Variants of a nanobody against 2-deoxy-D-gluconate 3-dehydrogenase

The target was a bacterial 2-deoxy-D-gluconate 3-dehydrogenase.

Target sequence: MRPDDISPLPLRGGAGGDTASKSGIGGLTKLLACEWAAKGINVNAIAPGYIATNNTAALQADETRNRQIMDRIPAARWGDPQDLGGAAVFLASDAAAYVQGHILAVDGGWLAR

Starting nanobody, numbered sequentially along the chain: EVQLVESGGGLVQPGRSLTLSCAASGFTFSDYFIGWYRQAPGKQRELVAAIFDVIIALADSVKGRFTISRDNAKNSIYLQMNSLRPEDTALYYCAIEKLRYEDGELVLSPTYWGQGTQVTVSS

A model of the two together, with the target as the first chain:
Amino acid sequence: MRPDDISPLPLRGGAGGDTASKSGIGGLTKLLACEWAAKGINVNAIAPGYIATNNTAALQADETRNRQIMDRIPAARWGDPQDLGGAAVFLASDAAAYVQGHILAVDGGWLAR
Amino acid sequence: EVQLVESGGGLVQPGRSLTLSCAASGFTFSDYFIGWYRQAPGKQRELVAAIFDVIIALADSVKGRFTISRDNAKNSIYLQMNSLRPEDTALYYCAIEKLRYEDGELVLSPTYWGQGTQVTVSS
């Protein structure tokens, strides 16, 4: 029996502006969606913006860095974890039955600029 | 040592809900696709849902009824199953997924399996 490799993808989840990682996830989402649609598997992703969590608390408390981030968010606020919940429910629902291979930005407009 | 421990199965009436949990240890949970599979009596295992980072794969047969989520701090993934039907009766497995190219296509290949948790939907 050959041991199967668990291939570490270069993609890391979490809050932040790692554009290269986000681009890789976008491409993977589209590839999987195209490959698996005929198999009856729906594939989408959510691209969160800057979300206020325990993992971002130090960044939120850093007055200079927080201001730099806030200035770049058109909505002028950090996201809340609940802001992601509705998007996740929508993508898992029958209302999104024809949504395939989509990367839904929930980022207060960060990527629109 | 890699371990996947499923829980949350049981006997429920049609139309009810269950939440399945998969607790993982022995690897960096966030770096891999983790999938839920199910196997009904006399049938092959089929993919129900998988999650990697922000990417969610969901079988059309359960879309609108099931959701998958992940808690990296607890090294766990969850399958919320709503509006359960008798045809959802199966042994549900958590699996670590490997991406590989086969004949020019990306496929998920389950590499490690949990023991499974039984879900039975009947009156």

All structures and outcomes here were computed predictions, and none was tested by experiment.

Trial 1 made the replacements Phe52Arg, Asp53Gly, Leu58Asp and Arg100Lys in the binder, which was then predicted to bind far more loosely than the start. Originally, Phe52 lay against the target's Leu9, Leu11 and Leu28, Asp53 against its Ile25 and Leu58 against its Ala92, while Arg100 formed a salt bridge with its Asp4. The variant could not be placed reliably. New charges at nonpolar contacts were a plausible cause, though no replacement was tested alone.

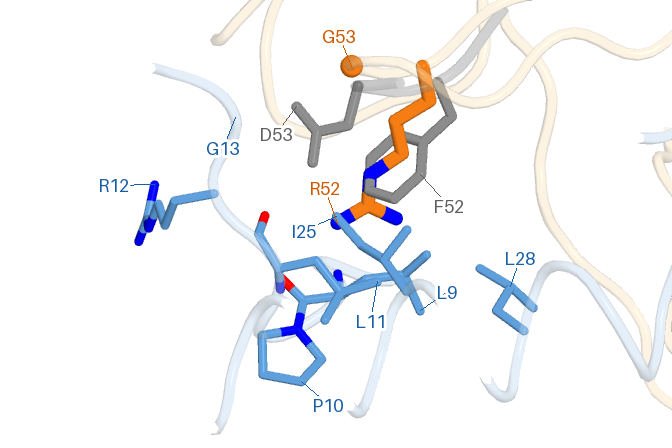
Phe52Arg and Asp53Gly near target Leu9, Leu11, Ile25 and Leu28, with old side chains gray, new ones orange and target residues blue. Here and below, any dashes link polar atoms that lie close in one sampled model; some don't hold up in repeat predictions, and the text doesn't count them.

Trial 2 applied Val54Thr and Ile56Leu to the start, and here predicted binding rose. Both positions, in the binder's CDR2 loop, kept their backbone hydrogen bonds to Ile46 and Asn44 on a target strand. Threonine, shaped like valine but bearing a hydroxyl, added a hydrogen bond to the backbone of target Ile46 and touched target Pro48, while Leu56 reached target Ala88. These gains apparently outweighed lost packing against the target's Leu9 and Trp36. Both replacements were carried forward.

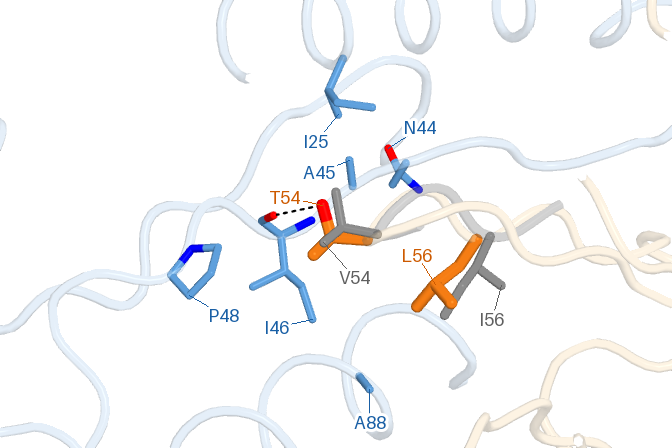
Val54Thr and Ile56Leu beside target Asn44, Ile46, Pro48 and Ala88.

With Asp31Tyr, Phe33Tyr, Ala57Tyr and Ala59Val in trial 3, the modelled association deteriorated sharply relative to the best design so far. Binder Phe33 had rested on target Leu32, while the other three residues only grazed the target. No dependable complex emerged, perhaps because the alanines, close to the target strand around Ile41, had little room to grow. The replacements were dropped.

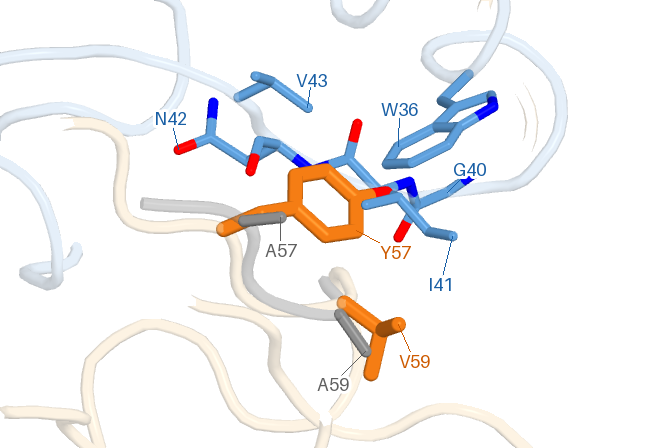
Ala57Tyr and Ala59Val near target Trp36 and Gly40 through Val43.

The Phe52Arg and Leu56Ile variant of trial 4 was predicted to bind far worse and was set aside. Phe52 had contacted target Leu28, and Leu56 target Ala88, but the variant had no credible binding position. Since isoleucine at 56 had been tolerated in the start, the likelier culprit was charged arginine replacing an aromatic ring on a hydrophobic surface.

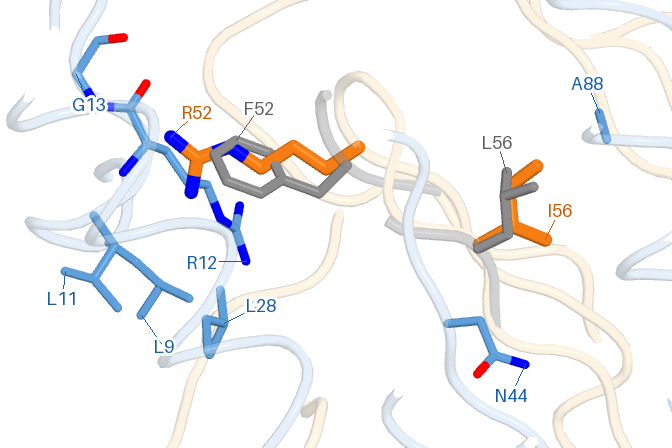
Phe52Arg and Leu56Ile with target Leu11, Leu28, Asn44 and Ala88.

In trial 5, Phe52Asp and Leu108Asn made predicted binding far weaker than for the best design so far. The old side chains had covered the target's Leu28 and Trp36, respectively, and the new complex was uncertain. Small polar residues probably suited these surfaces poorly, and neither charge had now fared well at binder position 52.

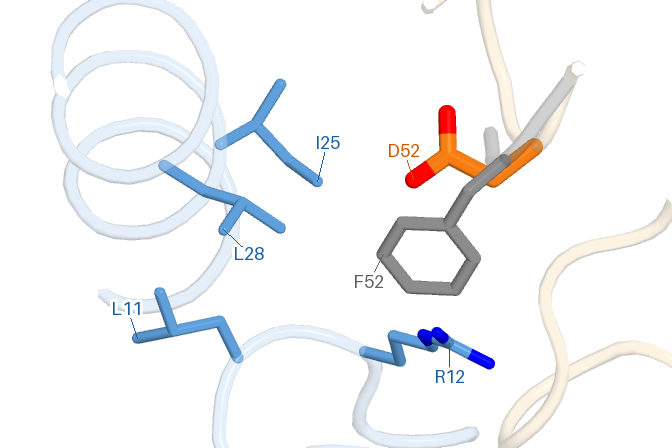
Phe52Asp near target Leu11, Arg12, Ile25 and Leu28.

Trial 6 introduced Tyr32Ile and Leu108Pro, giving a binder expected to hold more tightly than the best design so far. Position 32 had no stable target contact before or after, and proline gave up Leu108's contact with target Trp36. The binder shifted, bringing its Phe33 and Leu47 onto that tryptophan but losing the salt bridge from its Glu105 to target Lys39. The edited residues' contacts did not explain the gain, which may have come from loop shape. Both replacements were kept.

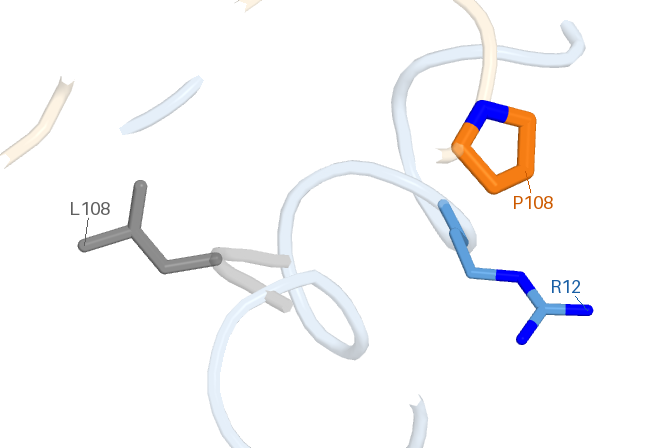
Leu108Pro with target Arg12, the earlier binder overlaid on the new pose.

Trial 7 combined Phe33Met, Ile55Tyr, Leu106Asp and Thr111Tyr, which greatly lowered predicted binding and were discarded. Binder Ile55 had nestled among the target's Ile25, Leu28 and Ala45, with Phe33 on target Trp36, whereas the other two positions made only glancing contact. The variant's placement was unreliable. Tyrosine may have been too bulky at 55, though the other changes could have contributed.

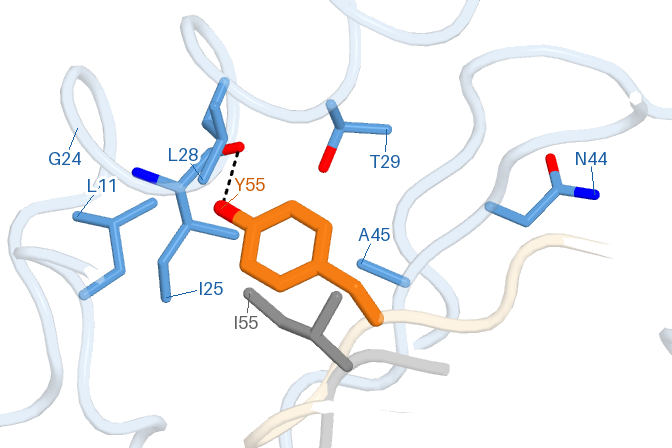
Ile55Tyr among target Ile25, Leu28, Thr29 and Ala45.

With Leu58Asn and Glu97Gln in trial 8, the modelled association seemed to hold. Despite a shift in pose, Asn58 kept the backbone hydrogen bond to target Asn42 and the contact with target Ala92. Gln97, like glutamate, hydrogen bonded to target Ser7 and lay against target Pro8. Neutral amides apparently served about as well, and the best design so far stayed unchanged.

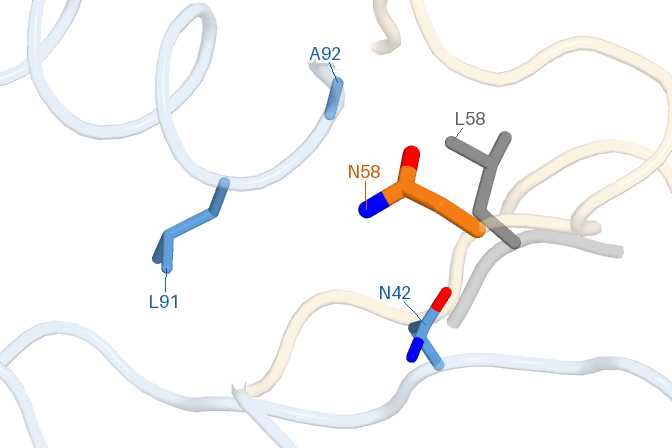
Leu58Asn beside target Asn42, Leu91 and Ala92.

The Leu58Glu and Thr111Asn variant of trial 9 was computed to bind worse and was not kept. The pose shifted, but Glu58 preserved leucine's contacts with target Asn42 and Ala92, and binder position 111 remained peripheral. The contacts offered no clear explanation, although a charge beside the target's Ala92 may have been costly.

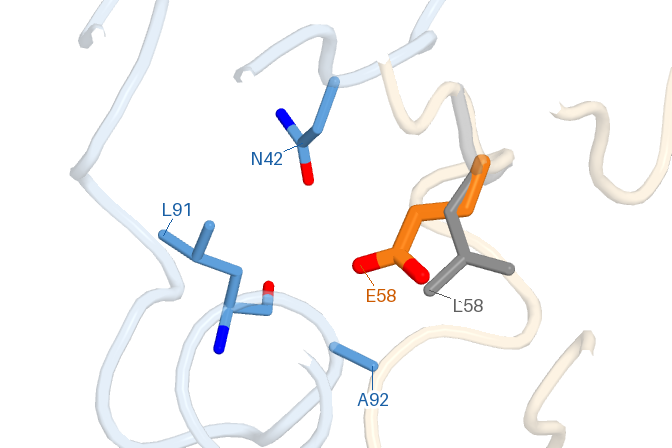
Leu58Glu beside target Asn42, Leu91 and Ala92.

In trial 10, Thr54Leu and Ile55Asn left predicted binding far below that of the best design so far. No trustworthy complex was obtained. Leucine lacked the hydroxyl with which Thr54 had bonded to the backbone of target Ile46, and asparagine put a polar group where Ile55 had met target Ile25, Leu28 and Ala45. Either could have undermined the interface.

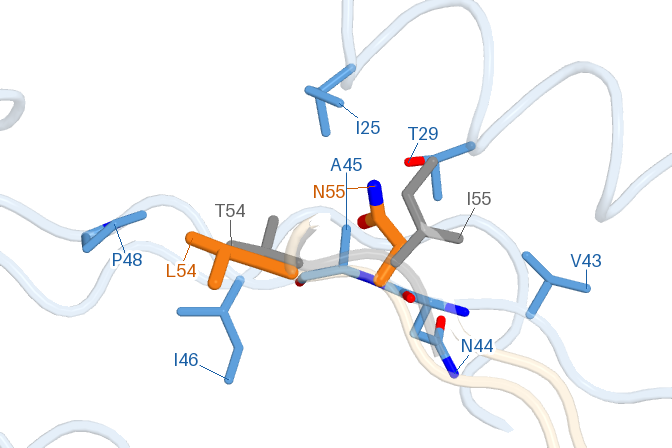
Thr54Leu and Ile55Asn near target Ile25, Ala45, Ile46 and Pro48.

Trial 11 brought Phe33Arg, Ile55Phe, Glu97Met and Pro108Thr, and the prediction was a far looser complex than with the best design so far. Pro108 had no lasting contact, but the other changes disturbed the ring on target Trp36, the isoleucine against target Ile25 and Leu28, and the hydrogen bond to target Ser7. With the new arrangement uncertain, blame could not be assigned.

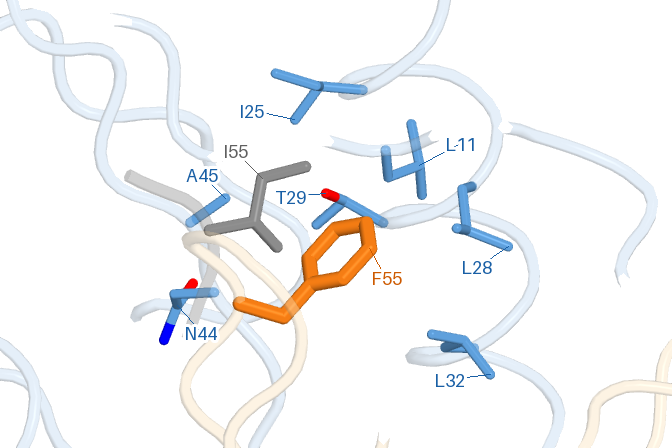
Ile55Phe among target Ile25, Leu28, Leu32 and Ala45.

Trial 12 paired Ile55Phe with Gly104Asn, and here computed binding fell steeply, so neither was retained. Phe55 still touched target Ile25 but exchanged the target's Leu28 and Ala45 for its Thr29, Leu32 and Val43, while binder Asp53 lost contact with Ile25. Position 104 had little contact either way. The ring probably fitted less well than isoleucine despite reaching new neighbours, although losing a flexible glycine could also have mattered.

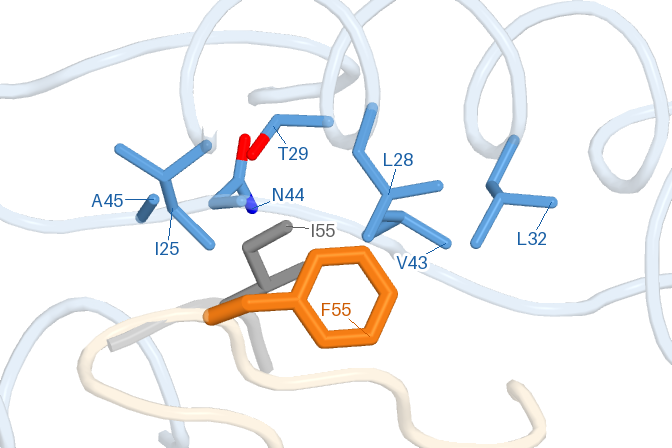
Ile55Phe with target Ile25, Leu28, Thr29, Leu32 and Val43.

With Ala57Leu and Glu97Phe in trial 13, the predicted association deteriorated greatly, and the pair was dropped. Ala57 had sat against target Trp36, and Glu97 had hydrogen bonded to target Ser7. The variant found no convincing position. Leucine may have crowded the tryptophan, and phenylalanine's side chain could not supply that hydrogen bond.

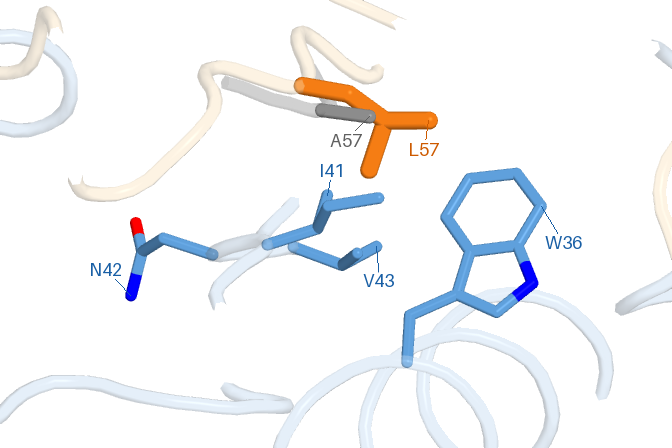
Ala57Leu near target Trp36, Ile41, Asn42 and Val43.

The Gly104Arg and Pro108Asp variant of trial 14 was predicted to bind far worse than the best design so far. The binder adopted a different pose, with Arg104 brushing target Pro48 where glycine had brushed target Ser21, and position 108 still lacked a stable partner. Direct contacts did not account for the loss, though the changes may have reshaped the binder's CDR3 loop.

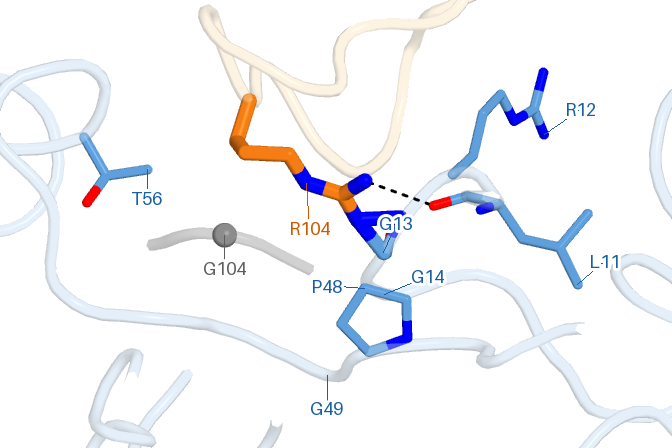
Gly104Arg near target Arg12, Pro48 and Gly49, the earlier binder overlaid on the new pose.

In trial 15, Phe33Trp, Asp53Ile, Tyr101Arg and Pro108Leu made the nanobody bind better in the prediction. In a shifted pose, Trp33 lay on target Leu32, whereas Phe33 had touched target Trp36, which the restored Leu108 now covered. Ile53 offered target Ile25 a nonpolar partner in place of a charge. Tyr101 had only skimmed target Leu28, but Arg101 formed a salt bridge with target Glu35. Any of these could have helped, and all four were carried forward.

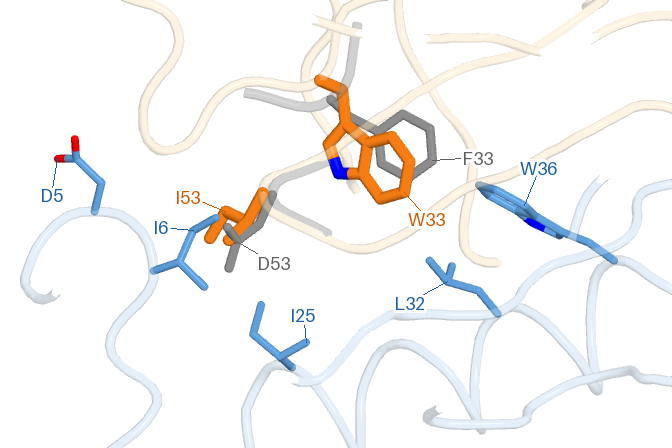
Asp53Ile and Phe33Trp with target Ile25, Leu32 and Trp36.

Trial 16 tested Phe52Tyr, Thr54Asn, Ile55Phe and Val107Asp, with binding expected to be far looser than for the best design so far. Tyr52 lost phenylalanine's packing on target Ile25 and Leu28, Asn54 lost the side-chain hydrogen bond to target Ile46, and Phe55 again moved toward target Thr29, Leu32 and Val43. Position 107 stayed marginal, and binder Arg101 lost its salt bridge. A poorer CDR2 fit seemed the likeliest cause.

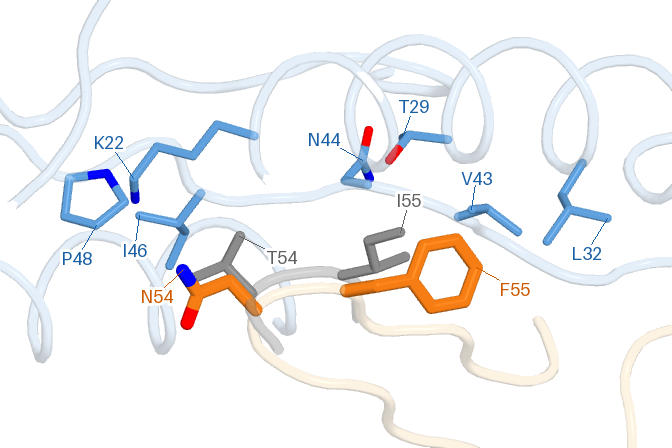
Thr54Asn and Ile55Phe near target Thr29, Leu32, Val43 and Ile46.

Trial 17 made Leu56Arg and Leu58Phe, which sharply lowered predicted binding and were not adopted. The leucines had bonded through their backbones to target Asn44 and Asn42 while resting on target Ala88 and Ala92. The variant could not be positioned with confidence, possibly because a long charged chain and a bulky ring fitted poorly against that helix.

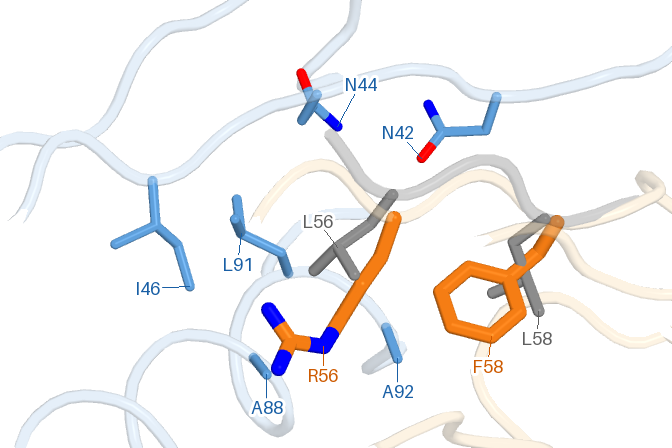
Leu56Arg and Leu58Phe near target Asn42, Asn44, Ala88 and Ala92.

The best design overall came from trial 15 and was predicted to bind far better than the start. It carried Tyr32Ile, Phe33Trp, Asp53Ile, Val54Thr, Ile56Leu and Tyr101Arg, with position 108 back at leucine.

Final sequence: EVQLVESGGGLVQPGRSLTLSCAASGFTFSDIWIGWYRQAPGKQRELVAAIFITILALADSVKGRFTISRDNAKNSIYLQMNSLRPEDTALYYCAIEKLRREDGELVLSPTYWGQGTQVTVSS

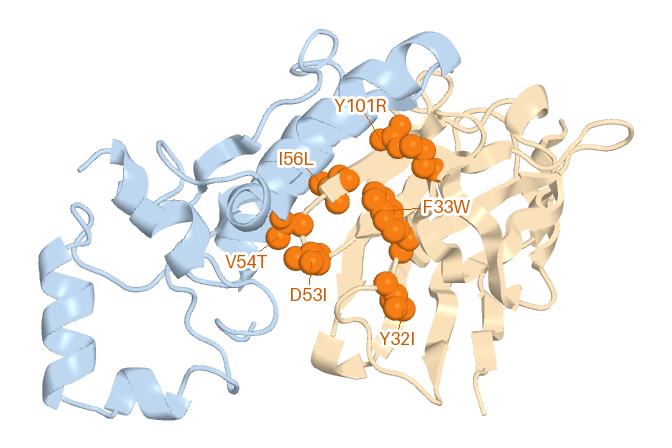
The whole final complex, with the target pale blue, the binder pale orange and side chains differing from the start as orange spheres.

The predictions favored a binder whose backbone at 54, 56, 58 and 60 paired with the target's Ile46, Asn44, Asn42 and Gly40. Along this stretch, the preferred design had threonine at 54 for an added hydrogen bond, leucine at 56, a small alanine at 57, and leucine at 58, where asparagine was also tolerated. The target helix bearing Ile25, Leu28, Leu32 and Trp36 was best matched by hydrophobic binder residues: Phe52, Ile53, Ile55, Trp33 and leucines at 99, 106 and 108, although Leu108 was not indispensable. Binder Arg101 and Glu105 complemented target Glu35 and Lys39, and the binder's framework Lys63 added hydrogen bonds.

The predictions disfavored variants with a charge at binder positions 52, 56 or 58, an aromatic or polar residue at 55, a larger residue at 54 or 57, or a replacement of Gly104. Because every trial changed several residues together, these preferences remained inferences, best supported at 52 and 55, where the pattern recurred most often.